# Design review: a nanobody against a Pleosporales peptidase A2 domain-containing protein

The surface covered by the nanobody consisted of a long loop and the strands beside it, with a mix of charged, polar and hydrophobic side chains. The target was a peptidase A2 domain-containing protein from Pleosporales, possibly a single domain of it. All structures, and every verdict on whether a mutation helped, hurt or preserved binding, were computed rather than measured.

Target sequence: MDTLPSPFSIEVNGKPIAKIGDGESTKTQAKVDSGSDAAVFELKNGRLGCGGWMLGRNLTEDRSMLPKKVLWFKMAEEQERTIQPVTAEKDGDSYVLMFGGKRLIEEDGDVLASLFDDELPIVIVKMK

Starting nanobody: EVQLVESGGGLVQAGGSLRLSCVASGITVRTARLAWYRQPPGNERDWVATIFKRYIDYADSVKGRFTVSRDNAKNTLYLQMNSLEPEDTATYYCWDSEFDIWGQGTLVTVSS

This is the structural model for those sequences.
């Protein structure tokens, strides 16, 4: 599904995806950080939005099998077609998010998407 | 502003070795996601290798012959090419996927 009914936050291994700062540039690496305000997202038509920003993978990525960056895109500066869609699948009373069809991981506070299904962290979608 | 500048291309005989450099400015090579691509004459760009954090991945056609490394003090990415074959003849580019920035390329010609 490409739309969720209400706003939500996202945790990766118990750490929330942090709200993007007002002064950050487009294509900023998304972070998890327990010491910062959690981003509150809406998913509509495959677009994962938070305020004037979208979260996702760049459409243009290298061909490697390495983890892919999950970036903040400033909507005033970016075209939505250059950002890969985000989808959700229901998993009991919660959801599994897919970034260009791939699951989230975290490394050194960076939010990434893994091209492999092994050793995935616990990702929690907290509906508001 | 992000800029990438390749160098080190040239003419080399088959079986030889060559090291390419990609000097970066406006990004930090230690943490950047950078790739080598190559464009054989009359063909499209083909992926060669990517480095990101501690991870490195290679195209099957170059595994065991090519090695990516970096010098963080010089903010430079390297491609060491060993056991070169005529099929490795191409213009080699470095690329930053985050900013979608390419260097100008450096030509490698491998003669028989």
């Amino acid at each position: 599904m490409d739309t969720l009914p209400s706003p939500f936050s996202i945790e990766v291994n118990g750490k929330p995806i942090a709200k993007i700062g007002d002064g950050e540039s487009t294509k900023t690496q998304a972070k998890v950080d327990s010491g910062s305000d959690a981003a509150v997202f809406e998913l509509k038509n495959g677009r994962l939005g938070c305020g004037g920003w979208m979260l996702g993978r760049n459409l243009t990525e290298d061909r490697s099998m390495l983890p892919k960056k999950v970036l903040w895109f400033k909507m005033a500066e970016e075209q939505e077609r250059t950002i890969q869609p985000v989808t959700a699948e229901k998993d009991g009373d919660s959801y599994v998010l897919m970034f260009g069809g791939k699951r989230l991981i975290e490394e050194d506070g960076d939010v990434l998407a893994s091209l492999f299904d092994d050793e995935l962290p616990i990702v929690i979608v907290k509906m508001k | 502003e992000v800029q990438l500048v390749e160098s080190g291309g040239g003419l080399v005989q088959a079986g030889g070795s060559l090291r390419l450099s990609c000097v970066a400015s406006g990004i930090t090579v230690r943490t950047a996601r950078l790739a080598w691509y190559r464009q054989p004459p009359g063909n499209e760009r083909d992926w060669v290798a990517t480095i990101f954090k501690r991870y490195i991945d290679y195209a099957d056609s170059v595994k065991g012959r090519f090695t990516v490394s970096r010098d963080n003090a010089k903010n430079t990415l390297y491609l060491q090419m060993n056991s070169l074959e005529p099929e490795d003849t191409a213009t080699y580019y470095c690329w930053d996927s985050e900013f979608d920035i390419w260097g100008q390329g450096t030509l490698v010609t491998v003669s028989s």

Numbering is sequential along each chain and follows no antibody scheme. Each trial mutated the template, meaning the best design at that point.

## Trial 1: R33L, K53G, Y55I

The mutations replaced the binder's Arg33 in CDR1 and Lys53 and Tyr55 in CDR2. Their contacts were unknown, because the starting nanobody could not be placed reliably on the target. The variant was expected to be a weaker binder and was dropped. Its placement was also uncertain, leaving no structural explanation.

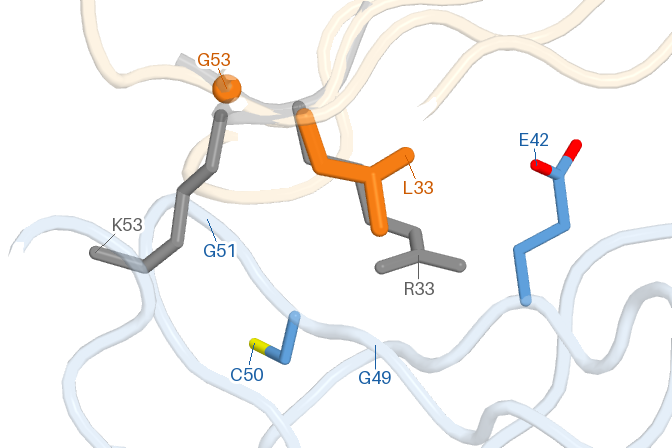
R33L and K53G near target Glu42 and Cys50, with the old binder laid onto the new pose (old side chains gray, new ones orange, target residues blue). In every panel, a dashed line is a polar contact in that particular model; the description keeps to bonds found in a majority of the models.

## Trial 2: F52Y, D57S, E98G

Binder Phe52 in CDR2 gained a hydroxyl, while Asp57 in CDR2 and Glu98 in CDR3 lost their charges. None had known partners. A weaker binder was predicted, again without a dependable pose to interpret.

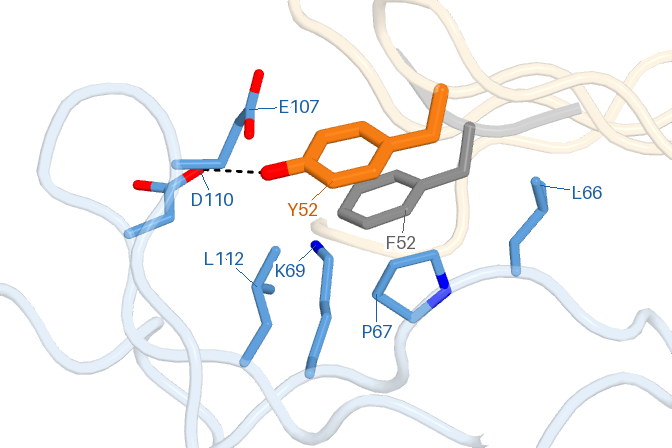
F52Y with target Pro67, Lys69 and Leu112.

## Trial 3: R33W, S97L, E98W

Bulky hydrophobic side chains replaced the binder's Arg33, Ser97 and Glu98, whose contacts were undefined. This design was expected to bind more weakly than the start. No clear interface emerged to show why.

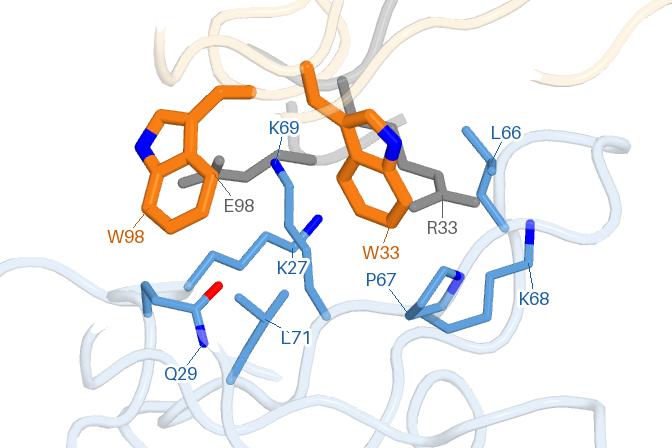
R33W and E98W with target Lys27, Pro67 and Lys69.

## Trial 4: T50L, I56M, W95R

This trial changed binder Thr50 and Ile56 in CDR2 and Trp95 in CDR3, all without assigned contacts. Predicted binding was about the same. The pose remained unresolved, and the starting design stayed as the template.

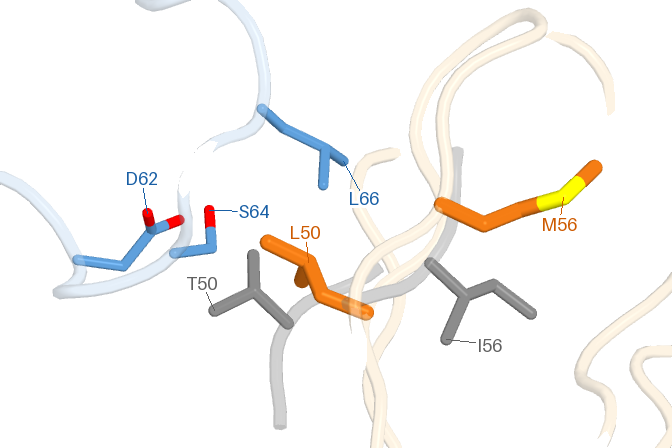
T50L and I56M with target Asp62, Ser64 and Leu66.

## Trial 5: A35R, F52Y, K53D

The binder gained a charge at Ala35 and a hydroxyl at Phe52, and its charge at Lys53 was reversed. The old residues had no established partners. The result was expected to be a weaker binder, and its placement was too doubtful to suggest a cause.

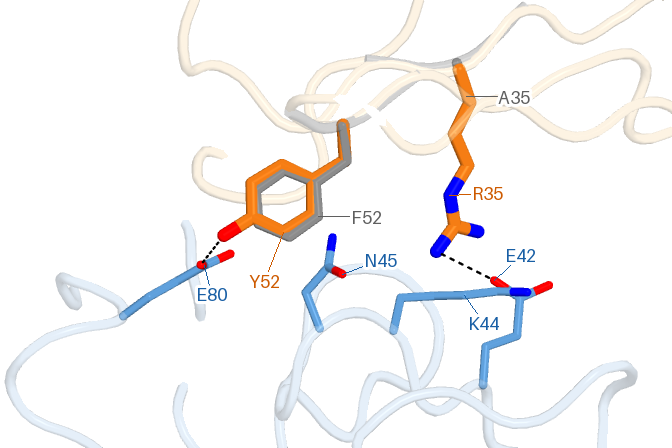
F52Y and A35R near target Glu42, Lys44 and Glu80, with the old binder laid onto the new pose.

## Trial 6: R33H, Y55R, E98D

Each CDR took one mutation, at Arg33, Tyr55 and Glu98, none of which had been located on the target. The variant was expected to be a far stronger binder and became the template.

A defined interface appeared. Binder His33 hydrogen-bonded to target Asp62 and the Pro67 backbone. Binder Arg55 lay against target Leu66 and Pro67 and formed a salt bridge with Glu107. Binder Asp98 paired with target Lys69, rested against Leu71 and made backbone hydrogen bonds with Lys27 and Asn58. Complementary charges probably helped fix the pose, although no single mutation could be credited.

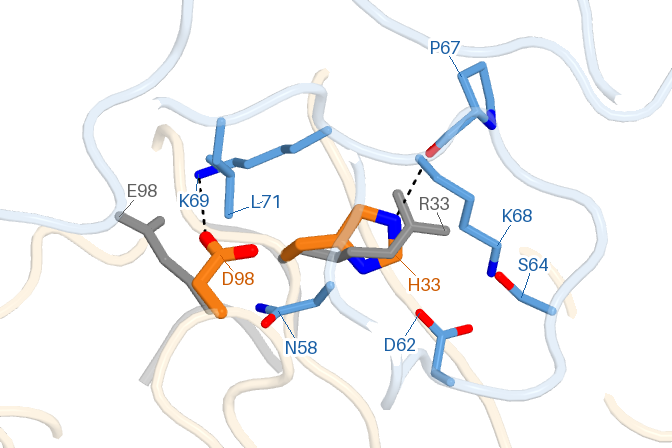
R33H and E98D with target Asn58, Asp62, Pro67 and Lys69.

## Trial 7: D98Q

Glutamine replaced binder Asp98, the salt-bridge partner of target Lys69 and a neighbour of Leu71. This mutation alone gave a far stronger predicted binder and was carried forward.

Binder Gln98 hydrogen-bonded to target Lys69 and the Lys27 backbone, while keeping the backbone bond to Asn58 and the packing against Lys69 and Leu71. The longer amide, which can both donate and accept hydrogen bonds, may have fitted this spot better than a short acid.

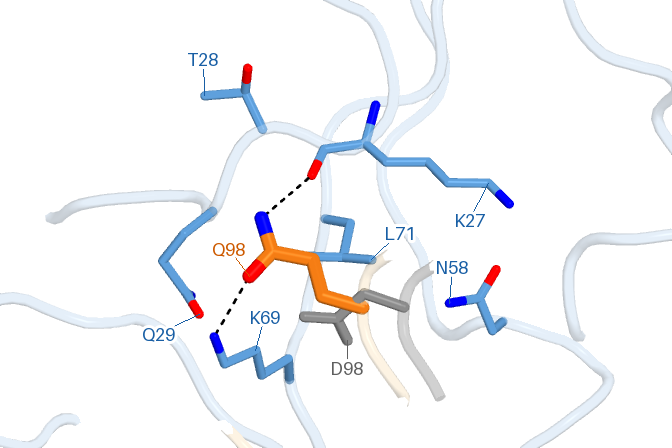
D98Q with target Lys27, Asn58, Lys69 and Leu71.

## Trial 8: T31I, R55A, D57R

Binder Thr31 had grazed target Lys69, and Arg55 had spanned target Leu66, Pro67 and Glu107. Binder Asp57 had contacted target Ser64 and Leu66 and hydrogen-bonded to the Met65 backbone. The variant was expected to be a much weaker binder.

Ile31 added nothing, Ala55 only brushed target Leu66, and Arg57 lost the Met65 bond. CDR3 also lost its backbone bonds to target Asn58. Binder Arg54 picked up salt bridges to target Glu107 and Asp108, which apparently could not make up for the looser hold on the loop.

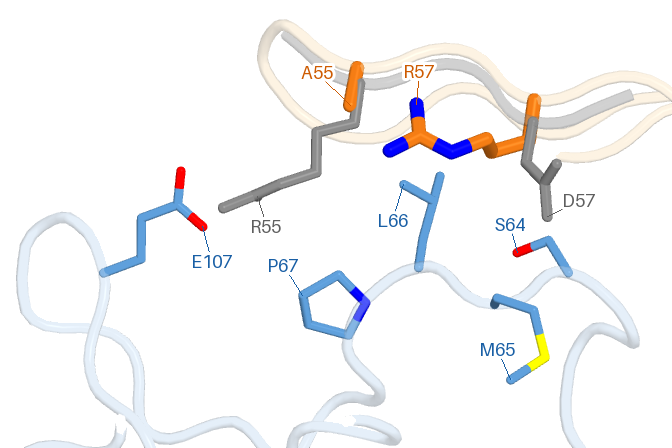
D57R and R55A with target Met65, Leu66 and Glu107.

## Trial 9: T31K, I51Q, F52L

Binder Phe52 had rested on target Lys69 and Leu112, while Thr31 and Ile51 lightly touched target Lys69 and Leu66, respectively. Predicted binding fell sharply, and the pose became uncertain. Losing the aromatic ring or placing a lysine near target Lys69 could have contributed.

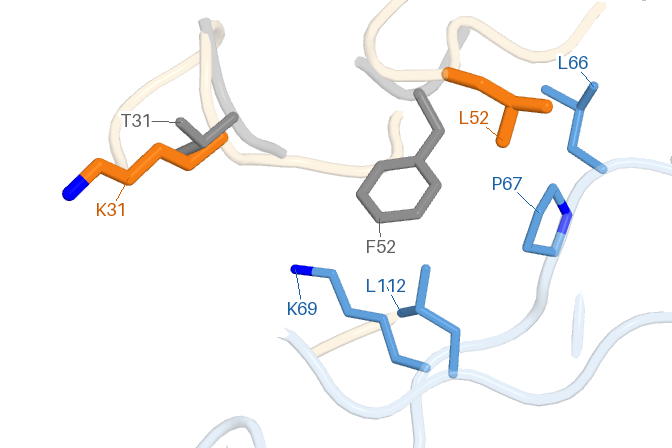
F52L and T31K laid onto the template's pose, with target Lys69 and Leu112.

## Trial 10: T50L, R55K, I56P

Binder Thr50 had hydrogen-bonded to target Asp62 and nestled against Ser64 and Leu66. Binder Arg55 had paired with target Glu107, and Ile56 had skimmed target Leu66. A far weaker binder was expected, with no reliable placement. Leucine cannot replace a hydroxyl's hydrogen bond, and proline may have distorted CDR2, but the effects were not separated.

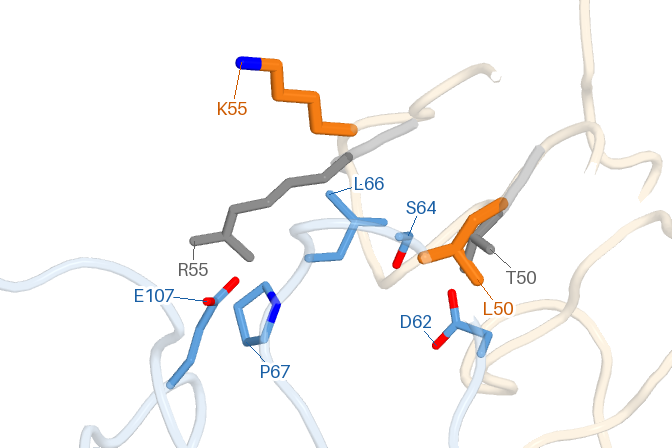
T50L and R55K laid onto the template's pose, with target Asp62, Leu66 and Glu107.

## Trial 11: F52N, K53W, D100L

Binder Phe52 had covered target Lys69 and Leu112, and Lys53 had formed salt bridges with target Asp108 and Asp110. Binder Asp100 had scarcely reached target Lys27 and Thr60. The design was expected to bind much more weakly and had no settled pose. Removing ring packing and charge pairing together was a plausible cause.

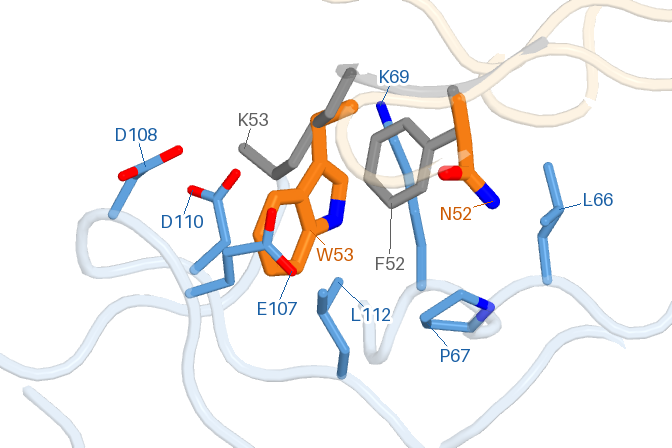
K53W and F52N laid onto the template's pose, with target Asp108, Asp110 and Leu112.

## Trial 12: A35K, T50A, F52L

Target Asp62 had been grazed by binder Ala35 and hydrogen-bonded by Thr50, while binder Phe52 lay on target Lys69 and Leu112. The prediction was for a far weaker binder, with no trustworthy interface. Trimming positions 50 and 52 probably cost contacts, and Lys35 may have been too large despite its suitable charge.

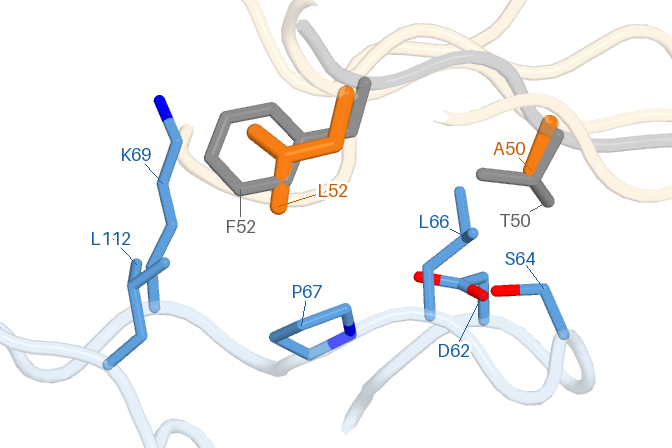
F52L and T50A with target Asp62, Lys69 and Leu112.

## Trial 13: A35I, I51V, R55Y

Binder Ala35 and Ile51 had made marginal contact with target Asp62 and Leu66, respectively, and Arg55 had bridged to target Glu107. This variant was expected to be a much weaker binder.

Ile35 pressed against target Asp62, and Val51 stayed peripheral. Tyr55 kept the packing on target Leu66 and Pro67 but offered Glu107 only a hydrogen bond. Binder Arg54 took over the salt bridge, yet His33, Tyr37 and Ser97 lost hydrogen bonds to the target loop, suggesting a poorer fit overall.

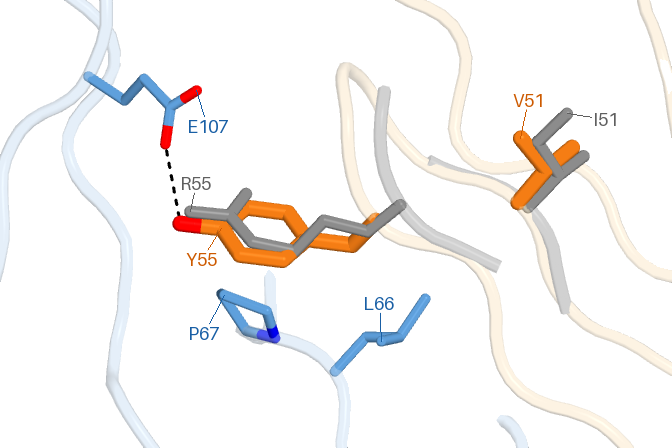
R55Y and I51V with target Leu66, Pro67 and Glu107.

## Trial 14: T31S, H33W, D57W

Binder His33 and Asp57 had hydrogen-bonded to the target backbone at Pro67 and Met65, respectively, with Thr31 at the edge of target Lys69. Modelled binding was far weaker, and the nanobody could no longer be positioned with confidence. The tryptophans may have crowded sites where smaller polar groups had reached the backbone.

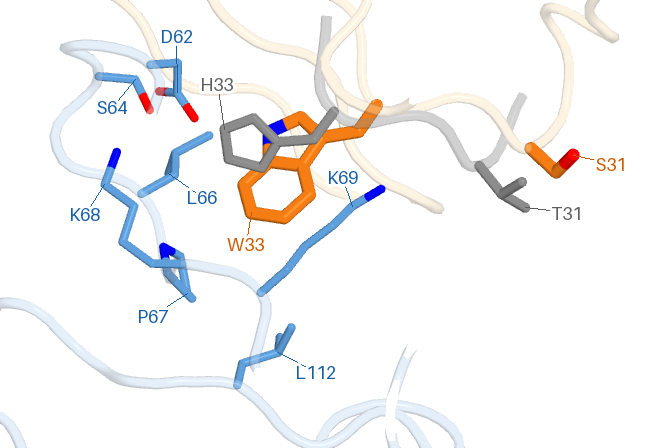
H33W and T31S with target Asp62, Pro67 and Lys69.

## Trial 15: S97Q

Binder Ser97 had contributed a backbone hydrogen bond with target Asn58. The glutamine variant was expected to be a comparable binder, so the template was unchanged. Gln97 kept that bond, leaned on target Glu61 and bonded to the Asp62 backbone. Binder Tyr37 lost its bond to the target Arg63 backbone, which may have cancelled the gain.

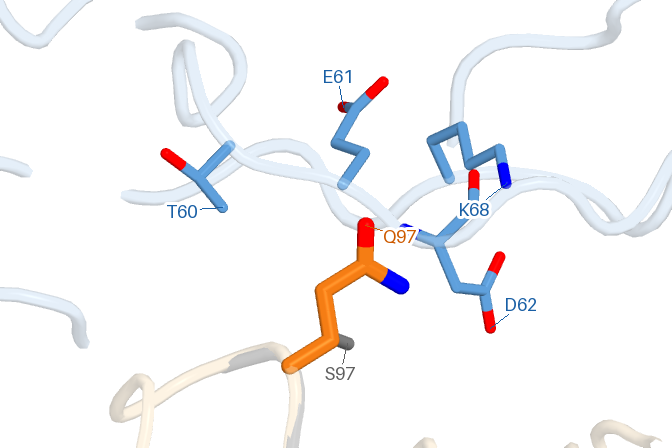
S97Q with target Thr60, Glu61 and Asp62.

## Trial 16: T50K, F52I, R55E

Binder Thr50 had bonded to target Asp62, Phe52 had contacted target Lys69 and Leu112, and Arg55 had paired with target Glu107. A much weaker binder was predicted, without a credible pose. Repulsion between binder Glu55 and target Glu107 was one likely factor, alongside the loss of the hydroxyl and the ring.

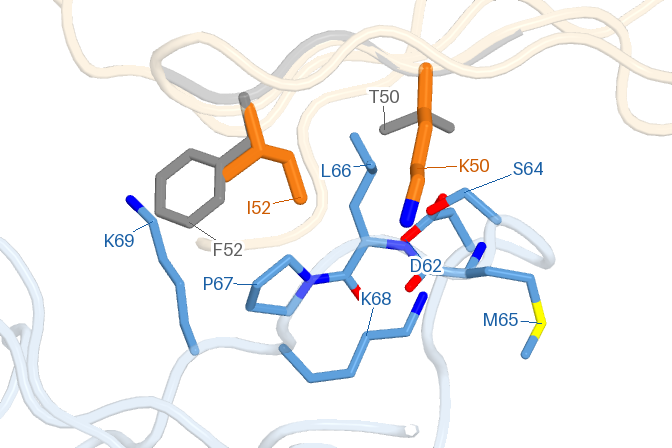
T50K and F52I laid onto the template's pose, with target Asp62, Leu66 and Lys69.

## Trial 17: R54D, I56T, S97Q

Binder Arg54 had no persistent partner, Ile56 had brushed target Leu66, and Ser97 had its backbone bond with target Asn58. The combination was expected to be a stronger binder and became the template.

Asp54 and Thr56 made no new contacts. Gln97 kept the backbone bond, lay against target Glu61 and hydrogen-bonded to Asp62. Binder Trp47 gained packing on target Asp62, as did Phe52 on target Pro67, while Tyr37 lost its bond to target Arg63. Because S97Q alone had been neutral, one or both CDR2 mutations probably contributed indirectly, though the contacts did not show how.

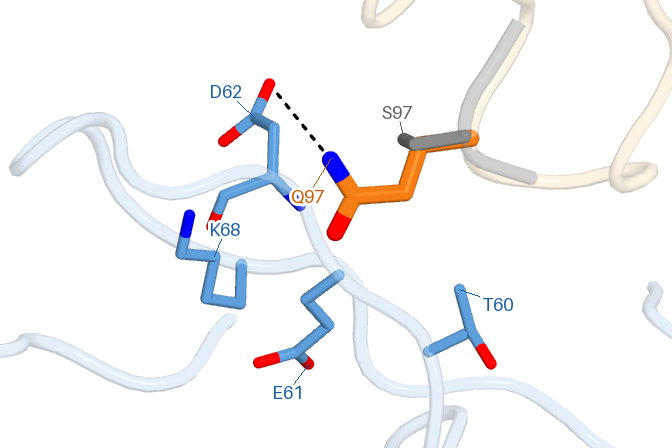
S97Q with target Glu61, Asp62 and Lys68.

## Trial 18: T31P, F52Y, D100Y

In this template, binder Thr31 made a backbone hydrogen bond with target Lys69, Phe52 sat against target Pro67, Lys69 and Leu112, and Asp100 grazed target Lys27. The variant was expected to be a far weaker binder.

Pro31 lost the backbone bond. Tyr52 bonded to target Asp110 but retained packing only on Leu112, and Tyr100 met target Thr60. Binder Tyr37 and Trp47 came away from target Asp62, and the bond from Gln97 shifted to that residue's backbone. These losses seemingly outweighed the additions.

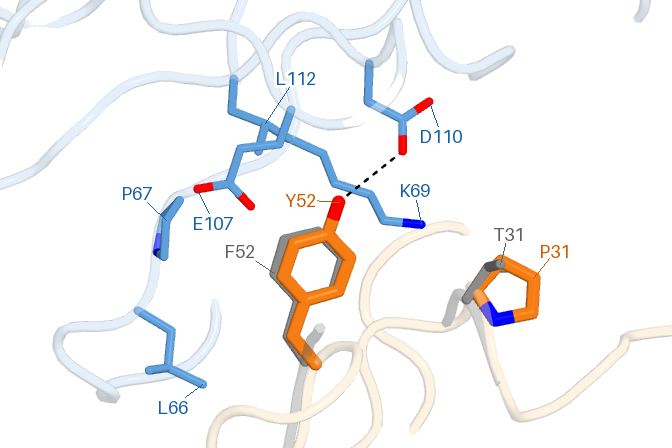
F52Y and T31P with target Lys69, Asp110 and Leu112.

## Trial 19: K53H

Histidine replaced binder Lys53, which had formed salt bridges with target Asp108 and Asp110. Predicted binding dropped steeply, and the template was retained.

His53 touched and hydrogen-bonded to target Glu107 and Asp110 but made no salt bridge. Binder Tyr37 and Trp47 lost packing on target Asp62, as did Phe52 on target Pro67. This acidic patch probably needed the reach and positive charge that a short, mostly neutral histidine lacks.

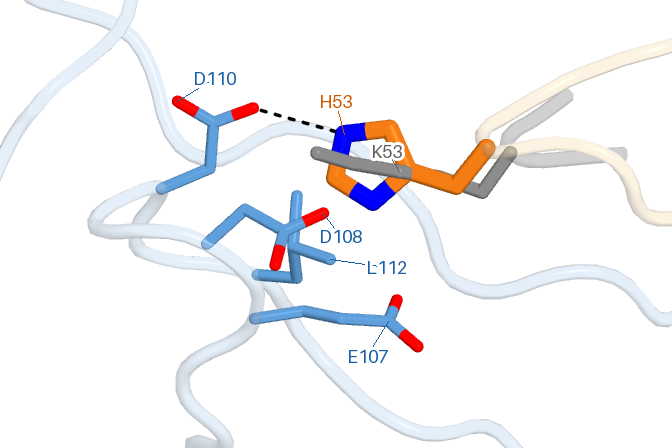
K53H with target Glu107, Asp108 and Asp110.

## The best design and what the target wants

The best design came from trial 17 and carried R33H, R54D, Y55R, I56T, S97Q and E98Q. It had a confidently modelled interface and was expected to be a far stronger binder than the start.

Final nanobody: EVQLVESGGGLVQAGGSLRLSCVASGITVRTAHLAWYRQPPGNERDWVATIFKDRTDYADSVKGRFTVSRDNAKNTLYLQMNSLEPEDTATYYCWDQQFDIWGQGTLVTVSS

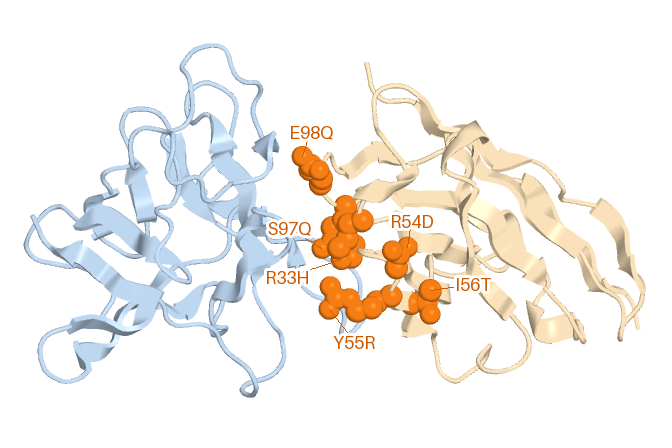
The whole final complex, with the target pale blue, the binder pale orange and side chains that differ from the start as orange spheres.

The predictions favored long, positive side chains facing the target's acidic patch: binder Lys53 for Asp108 and Asp110, and binder Arg55 for Glu107. Beside them, they favored phenylalanine at position 52, lying across target Pro67, Lys69 and Leu112.

Along the target loop, the preferred binder residues were compact hydrogen-bonding ones: His33, Thr50 and Asp57. The binder's aromatic Tyr37, Trp47 and Trp95 surrounded target Asp62, and its Phe99 covered target Lys27. Glutamine was strongly favored over aspartate at position 98, while position 97 accepted serine or glutamine.

The predictions argued most directly against trading Lys53 for histidine. They also disfavored replacing Thr50, Phe52 or Arg55, adding bulk at positions 33, 35 or 57, and putting proline at 31 or 56, although those warnings came from mutations tested in combination.